# Nanobody variants against a DUF2384 domain-containing protein from Mangrovicoccus

Target: MRYVSLKDIACRRSPSMTGPALPPAPEAAPLMRDARIEARMRDAREVEVALTLTASDLPAQAADALQGRLADRLEAALSREFGQLVAAYRARLEEQLAKGQDAALREALNRVRLQTGVLAGLPMADQAEACELLGLSLANPSATMRRKEQKGEILRFTLEGRARYPLFQFDAEAQRLHPAMSAILAERPAGWSDFRLLYWLTRPHRALGDATPAARLGRDPGAVLAAFRDAAEPADHG

Starting nanobody, numbered sequentially along the chain: QVQLVESGGGLVQAEGSLRLSCLVSGDIPSFYIMGWYRQAPGKQREFVARITGVGRASYADSVRGRFTISKDNSKKTLYLQMGSLQPEDTAVYYCRLLTDGEYWGQGTQVTVSS

All structures and binding effects here are computed estimates, and none has been tested experimentally.

1. The predicted effect of F31L+I33V+R56G+L98K on binding is strongly negative. In the starting design, binder Ile33 sits against target Glu129 and Leu133, and binder Leu98 against target Leu167. Binder Arg56 forms a salt bridge with target Glu132 and hydrogen-bonds to the backbone of Gly135 and Leu136. Glycine cannot replace that side chain, and lysine brings charge to a hydrophobic contact. Either could hurt, but the variant has no reliable pose to check.

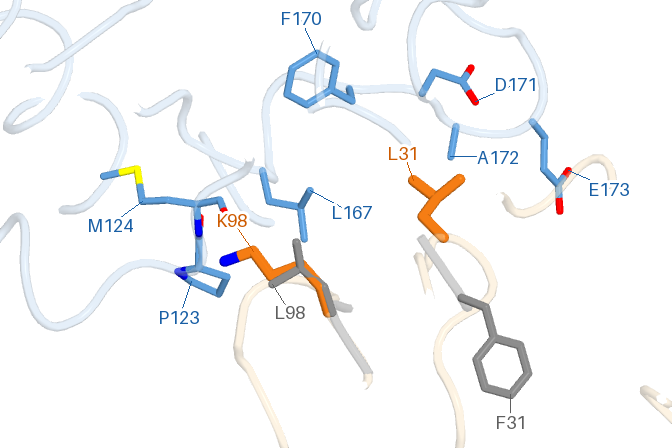
L98K and F31L overlaid on the earlier pose near target Leu167, Phe170 and Ala172, with old side chains gray, new ones orange and target residues blue. Here and below, any dashes link polar atoms that lie close in one sampled model; the text goes by what most predictions agree on, which may be fewer bonds.

2. The modeled affinity of G53N+A57H comes out ahead of the starting design. Binder Gly53 has no consistent contact, whereas Asn53 just reaches target Ala172 and Glu173. Binder His57 grazes target Glu132, as alanine did. These light contacts hardly explain the gain, and neither swap is tested alone. Both carry forward as the running best.

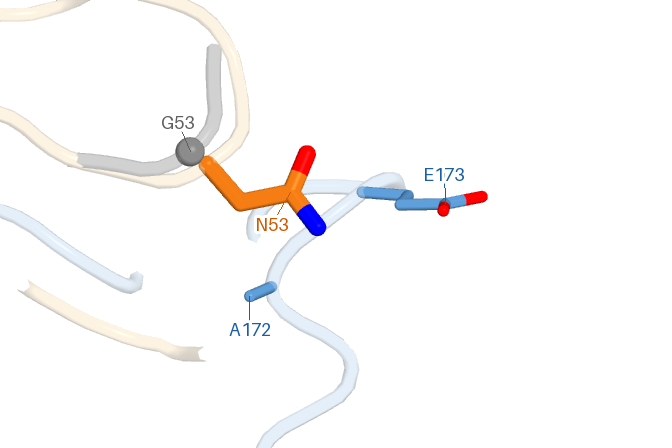
G53N beside target Ala172 and Glu173.

3. For I33F+R50N+T99S+D100I, the computed verdict is heavily detrimental, and no dependable pose emerges. In the running best, binder Arg50 lies against target Glu129 and Glu132 and forms a salt bridge with the latter. Asparagine has neither its charge nor its reach, while phenylalanine may be too bulky for the space binder Ile33 fills. Binder Thr99 and Asp100 have only marginal contacts to lose.

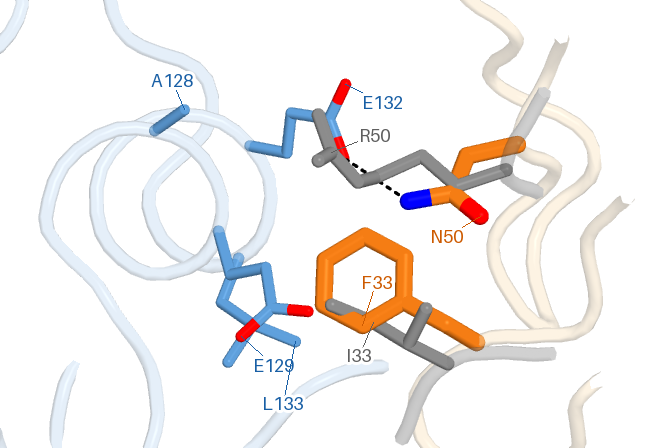
I33F and R50N with target Glu129, Glu132 and Leu133.

4. Following F31L+Y32F+R56Y+R96S, the complex shows severely impaired predicted binding. In the running best, binder Tyr32 nestles against target Leu133, Leu167 and Phe170 and hydrogen-bonds to the Leu167 backbone. Phenylalanine keeps the ring but drops the hydroxyl. Replacing binder Arg56 and Arg96 also removes the charges paired with target Glu132 and Glu129, respectively. These are plausible costs, though the model cannot place the variant with confidence.

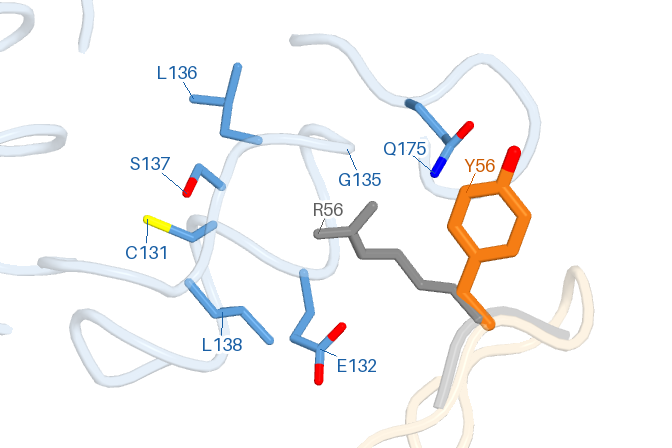
R56Y overlaid on the earlier pose, near target Glu132, Gly135 and Leu136.

5. V54A+S58N+T99H+E102T has a large negative effect on modeled binding. Binder Val54 rests against target Glu173 and Gln175, but the smaller alanine only brushes Glu173. Binder Ser58 hydrogen-bonds to target Glu132, while Asn58 finds no lasting partner. Binder positions 99 and 102 contribute little contact before or after, so the loss may come from the thinner CDR2 interface.

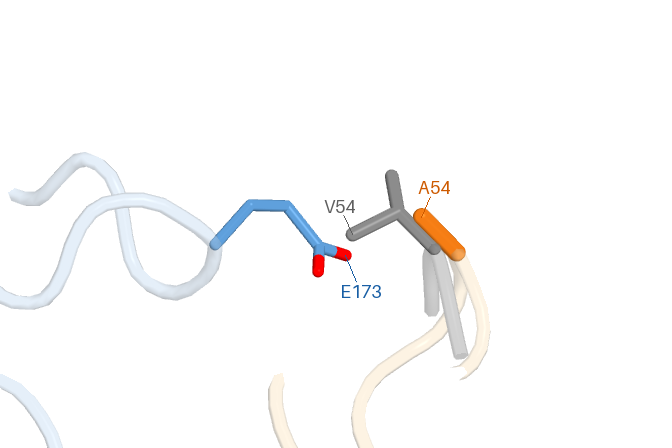
V54A near target Glu173, with the old binder overlaid on the new pose.

6. Set against the running best, S58M+G101L comes out far behind in predicted affinity. Binder Met58 makes no stable contact, Leu101 only skims target Leu167, and the nanobody shifts. Binder Tyr32 comes away from target Leu133, Leu167 and Phe170. Meanwhile, binder Phe31 picks up target Leu133, and binder Arg50 gains salt bridges to target Asp126 and Glu129. The bulkier side chains may disfavor the old pose, and the new contacts apparently do not compensate.

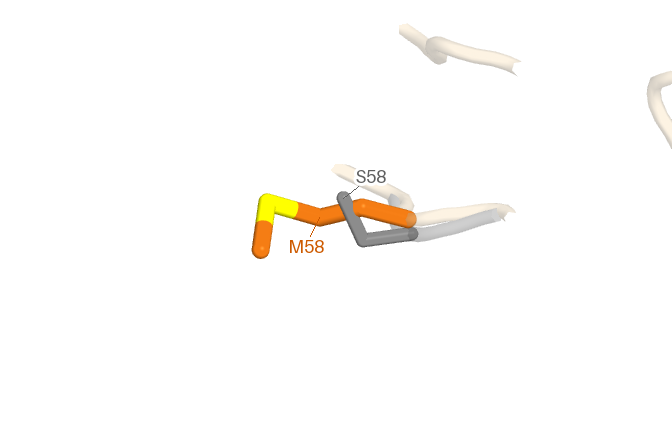
S58M with the old binder overlaid on the new pose, and no target residue close enough to draw.

7. The prediction for F31P+R96D is sharply detrimental. Binder Arg96 forms a salt bridge with target Glu129, whereas Asp96 has no regular contact. Reversing a charge that faces an acidic residue is a likely cause, although proline could also constrain CDR1. Binder Pro31 does settle against target Leu167, and binder Arg50 again pairs with target Asp126 and Glu129, but these gains do not rescue the variant.

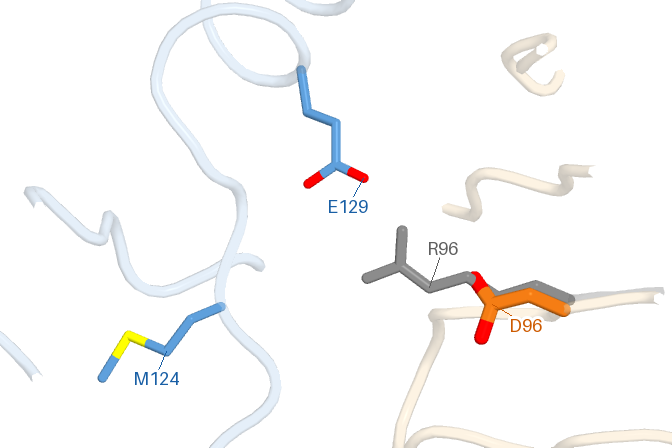
R96D with target Met124 and Glu129.

8. With R56S+S58R+R96Q+G101Y, modeled binding is much weaker and the pose is uncertain. The binder gives up the arginines that pair with target Glu132 and Glu129, and adds bulk at positions 58 and 101. The new binder Arg58 replaces a serine already touching Glu132, so it might look like a substitute. The result suggests that placement matters along with charge, though four swaps make that a loose inference.

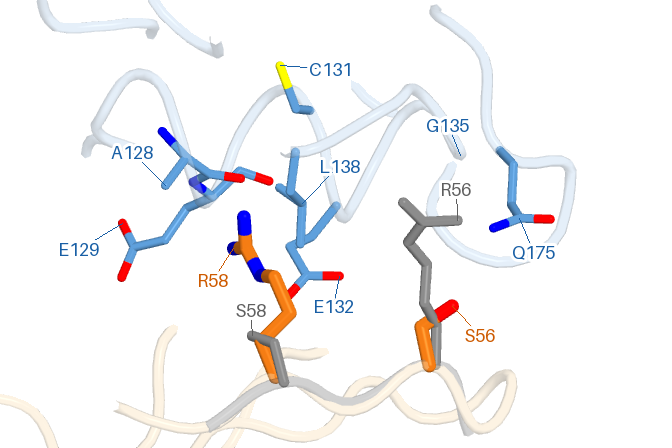
R56S and S58R overlaid on the earlier pose, near target Glu129, Glu132 and Gly135.

9. The computed effect of Y32L+H57R is negative. Binder Leu32 still lies against target Leu167, but it lacks tyrosine's contacts with Leu133 and Phe170 and its backbone hydrogen bond. Binder Arg57 loses histidine's faint touch on target Glu132 and forms no salt bridge. The larger contact loss is at position 32, where hydrophobic character alone seems a poor substitute for a broad ring with a hydroxyl.

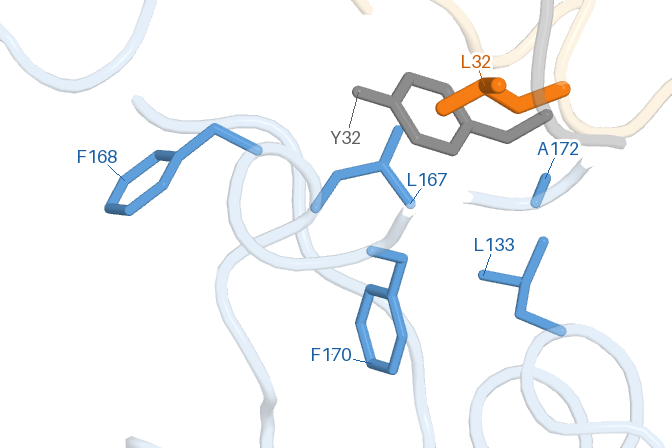
Y32L among target Leu133, Leu167 and Phe170.

10. In predicted affinity, S30N+I33L+H57T+S58A comes out ahead of the running best. Binder Leu33 keeps isoleucine's partners, target Glu129 and Leu133. Binder Ala58 sits snugly against target Glu132, so serine's hydrogen bond is dispensable here, and binder Asn30 and Thr57 make no persistent contact. The binder's arginines also rearrange. Arg50 adds a salt bridge to target Glu129 and keeps the one to Glu132, while losing its packing there. Arg56 gives up its Glu132 salt bridge and gains a hydrogen bond to the target Cys131 backbone. A better overall fit is plausible, but no single swap can take credit. All four join Asn53 in the new running best.

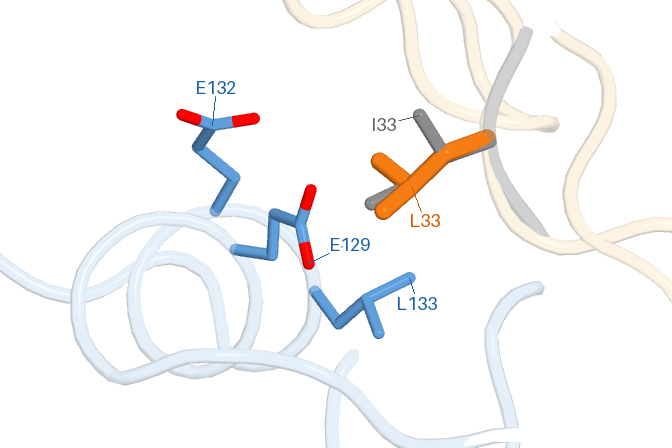
I33L with target Glu129, Glu132 and Leu133.

11. The modeled verdict on R50P+G101K is very unfavorable, with no trustworthy pose. Binder Arg50 now bridges both target Glu129 and Glu132. Proline removes that charge and may distort the binder's strand as well. Lysine supplies a positive charge at binder position 101, but the glycine it replaces only grazes target Pro123, so it is probably poorly placed to take over.

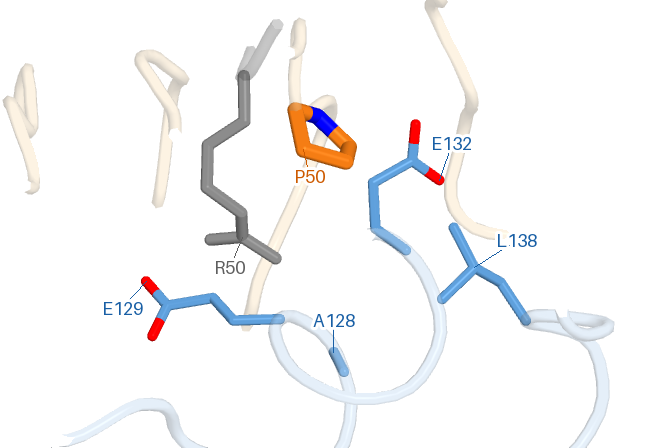
R50P with target Glu129 and Glu132.

12. After T52F+R56N, predicted binding falls steeply and the model settles on no clear pose. Binder Thr52 fits against target Glu132, where a phenyl ring may be too large. Binder Arg56 hydrogen-bonds to the backbone of target Cys131 and Leu136 and lies along Gly135 and Leu138. Asparagine can donate hydrogen bonds too, but is probably too short to make this set.

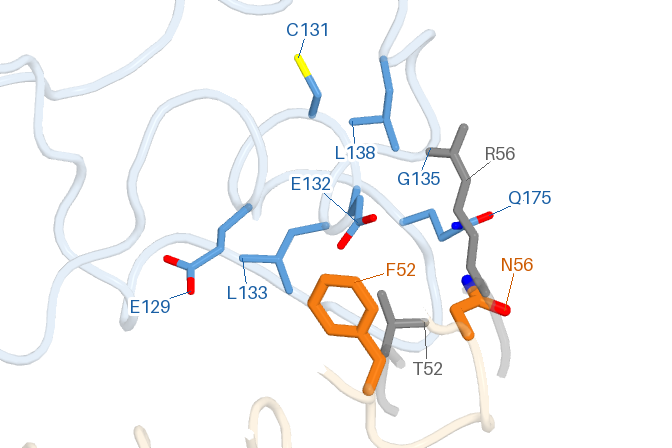
R56N and T52F near target Cys131, Glu132, Gly135 and Leu138.

13. The effect of Y32R+R56K on computed binding is strongly negative. Binder Arg32 contacts target Ala172 in place of the hydrophobic Leu133, Leu167 and Phe170. Binder Lys56 keeps the positive charge but loses the backbone hydrogen bonds, only brushing target Glu132, Gly135, Leu136 and Gln175. Arginine's flat guanidinium group, with several hydrogen-bond donors, may matter more than charge alone, although the two swaps cannot be separated.

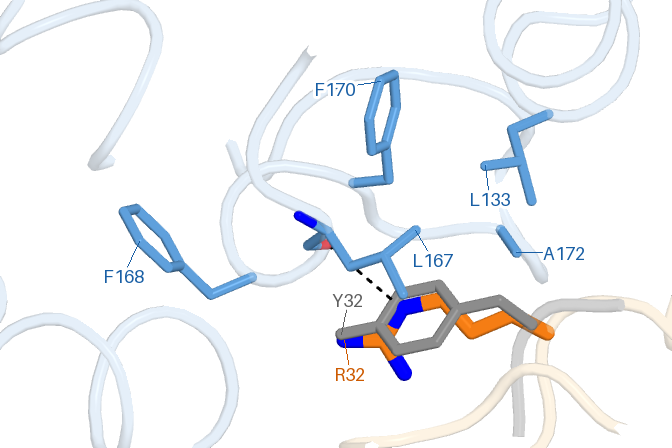
Y32R near target Leu133, Leu167, Phe170 and Ala172.

14. The expected affinity of Y32G+N53L+L98Y+T99D trails the running best by a wide margin. Glycine removes the whole binder Tyr32 side chain, and tyrosine enlarges binder Leu98, so both of the main contacts with target Leu167 are altered at once. Binder Asn53 and Thr99 touch the target only lightly. Disruption of the hydrophobic patch is a reasonable guess, but there is no credible pose to confirm it.

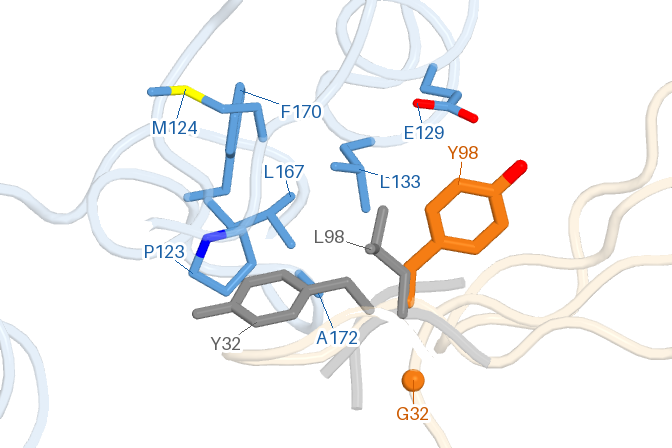
Y32G and L98Y overlaid on the earlier pose, near target Leu133, Leu167 and Phe170.

15. L33A+R96G is predicted to be highly detrimental, and it yields no convincing pose. Both binder residues meet target Glu129 in the running best: Leu33 lies against it and Leu133, while Arg96 supplies a salt bridge. Trimming both probably leaves a gap and weakens the charge pairing at the same spot.

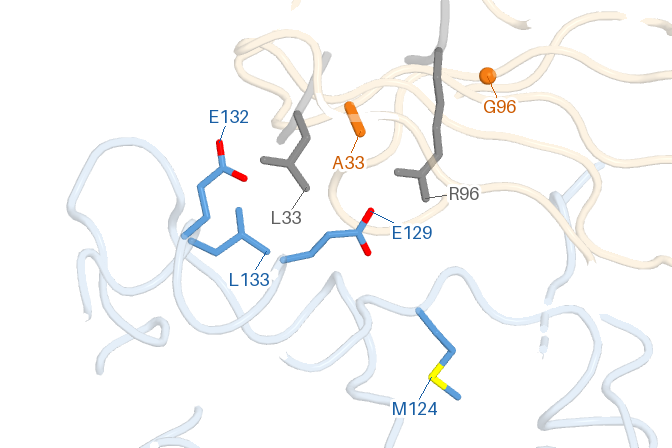
L33A and R96G with target Glu129 and Leu133.

16. Following L33I+T52D+N53S+D100N, the complex shows greatly impaired modeled binding. Binder Asp52 puts a negative charge beside target Glu132, and the pose moves. Binder Ile33 trades target Leu133 for Glu132, Ser53 loses its light contacts, and Tyr32 loses its hold on target Leu133 and Leu167. New contacts, including a hydrogen bond from binder Asn100 to the target Ala172 backbone, do not make up for this. Charge repulsion is the leading suspect, since isoleucine at 33 is accommodated in earlier designs.

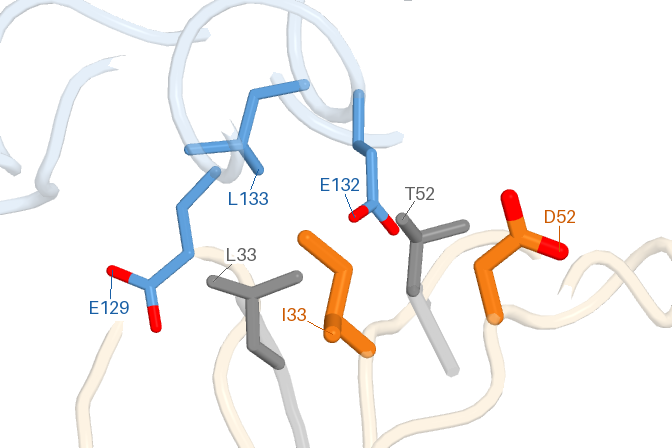
L33I and T52D with target Glu129, Glu132 and Leu133.

The best design overall is variant 10, which differs from the start by S30N+I33L+G53N+A57T+S58A. Its interface is modeled with confidence, and its predicted binding is far better than the starting design's.

Final nanobody: QVQLVESGGGLVQAEGSLRLSCLVSGDIPNFYLMGWYRQAPGKQREFVARITNVGRTAYADSVRGRFTISKDNSKKTLYLQMGSLQPEDTAVYYCRLLTDGEYWGQGTQVTVSS

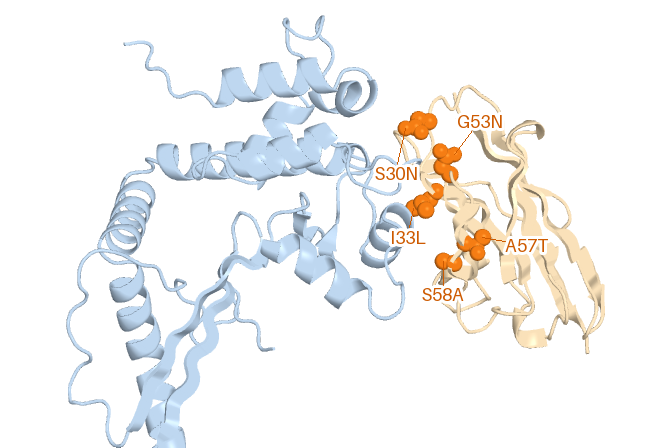
The whole final complex, with the target pale blue, the binder pale orange and side chains that differ from the start as orange spheres.

So what does this target want? Every variant combines swaps, so the preferences at individual positions remain inferences. At the target's hydrophobic patch of Leu133, Leu167 and Phe170, the predictions favor binder Tyr32, which offers both a ring and a hydrogen bond to the backbone. Binder Leu98 helps cover Leu167, and a medium-sized aliphatic residue at binder position 33, leucine in the best design, spans target Leu133 and Glu129.

For the acidic pair, target Glu129 and Glu132, the predictions favor binder Arg50 reaching both and Arg96 pairing with Glu129. Binder Arg56 serves the neighboring backbone at target Cys131 and Leu136, apparently through its length and hydrogen-bonding shape. Compact, uncharged side chains suit the rest of the CDR2 contact: binder Thr52 and Ala58 against target Glu132, and Val54 against target Glu173 and Gln175.

The predictions disfavor replacing Tyr32 or any of the three arginines, putting acidic residues at binder positions 52 or 96, and adding bulk at 52, 58 or 101. New contacts elsewhere do not pay off in variants that pull Tyr32 away from its patch.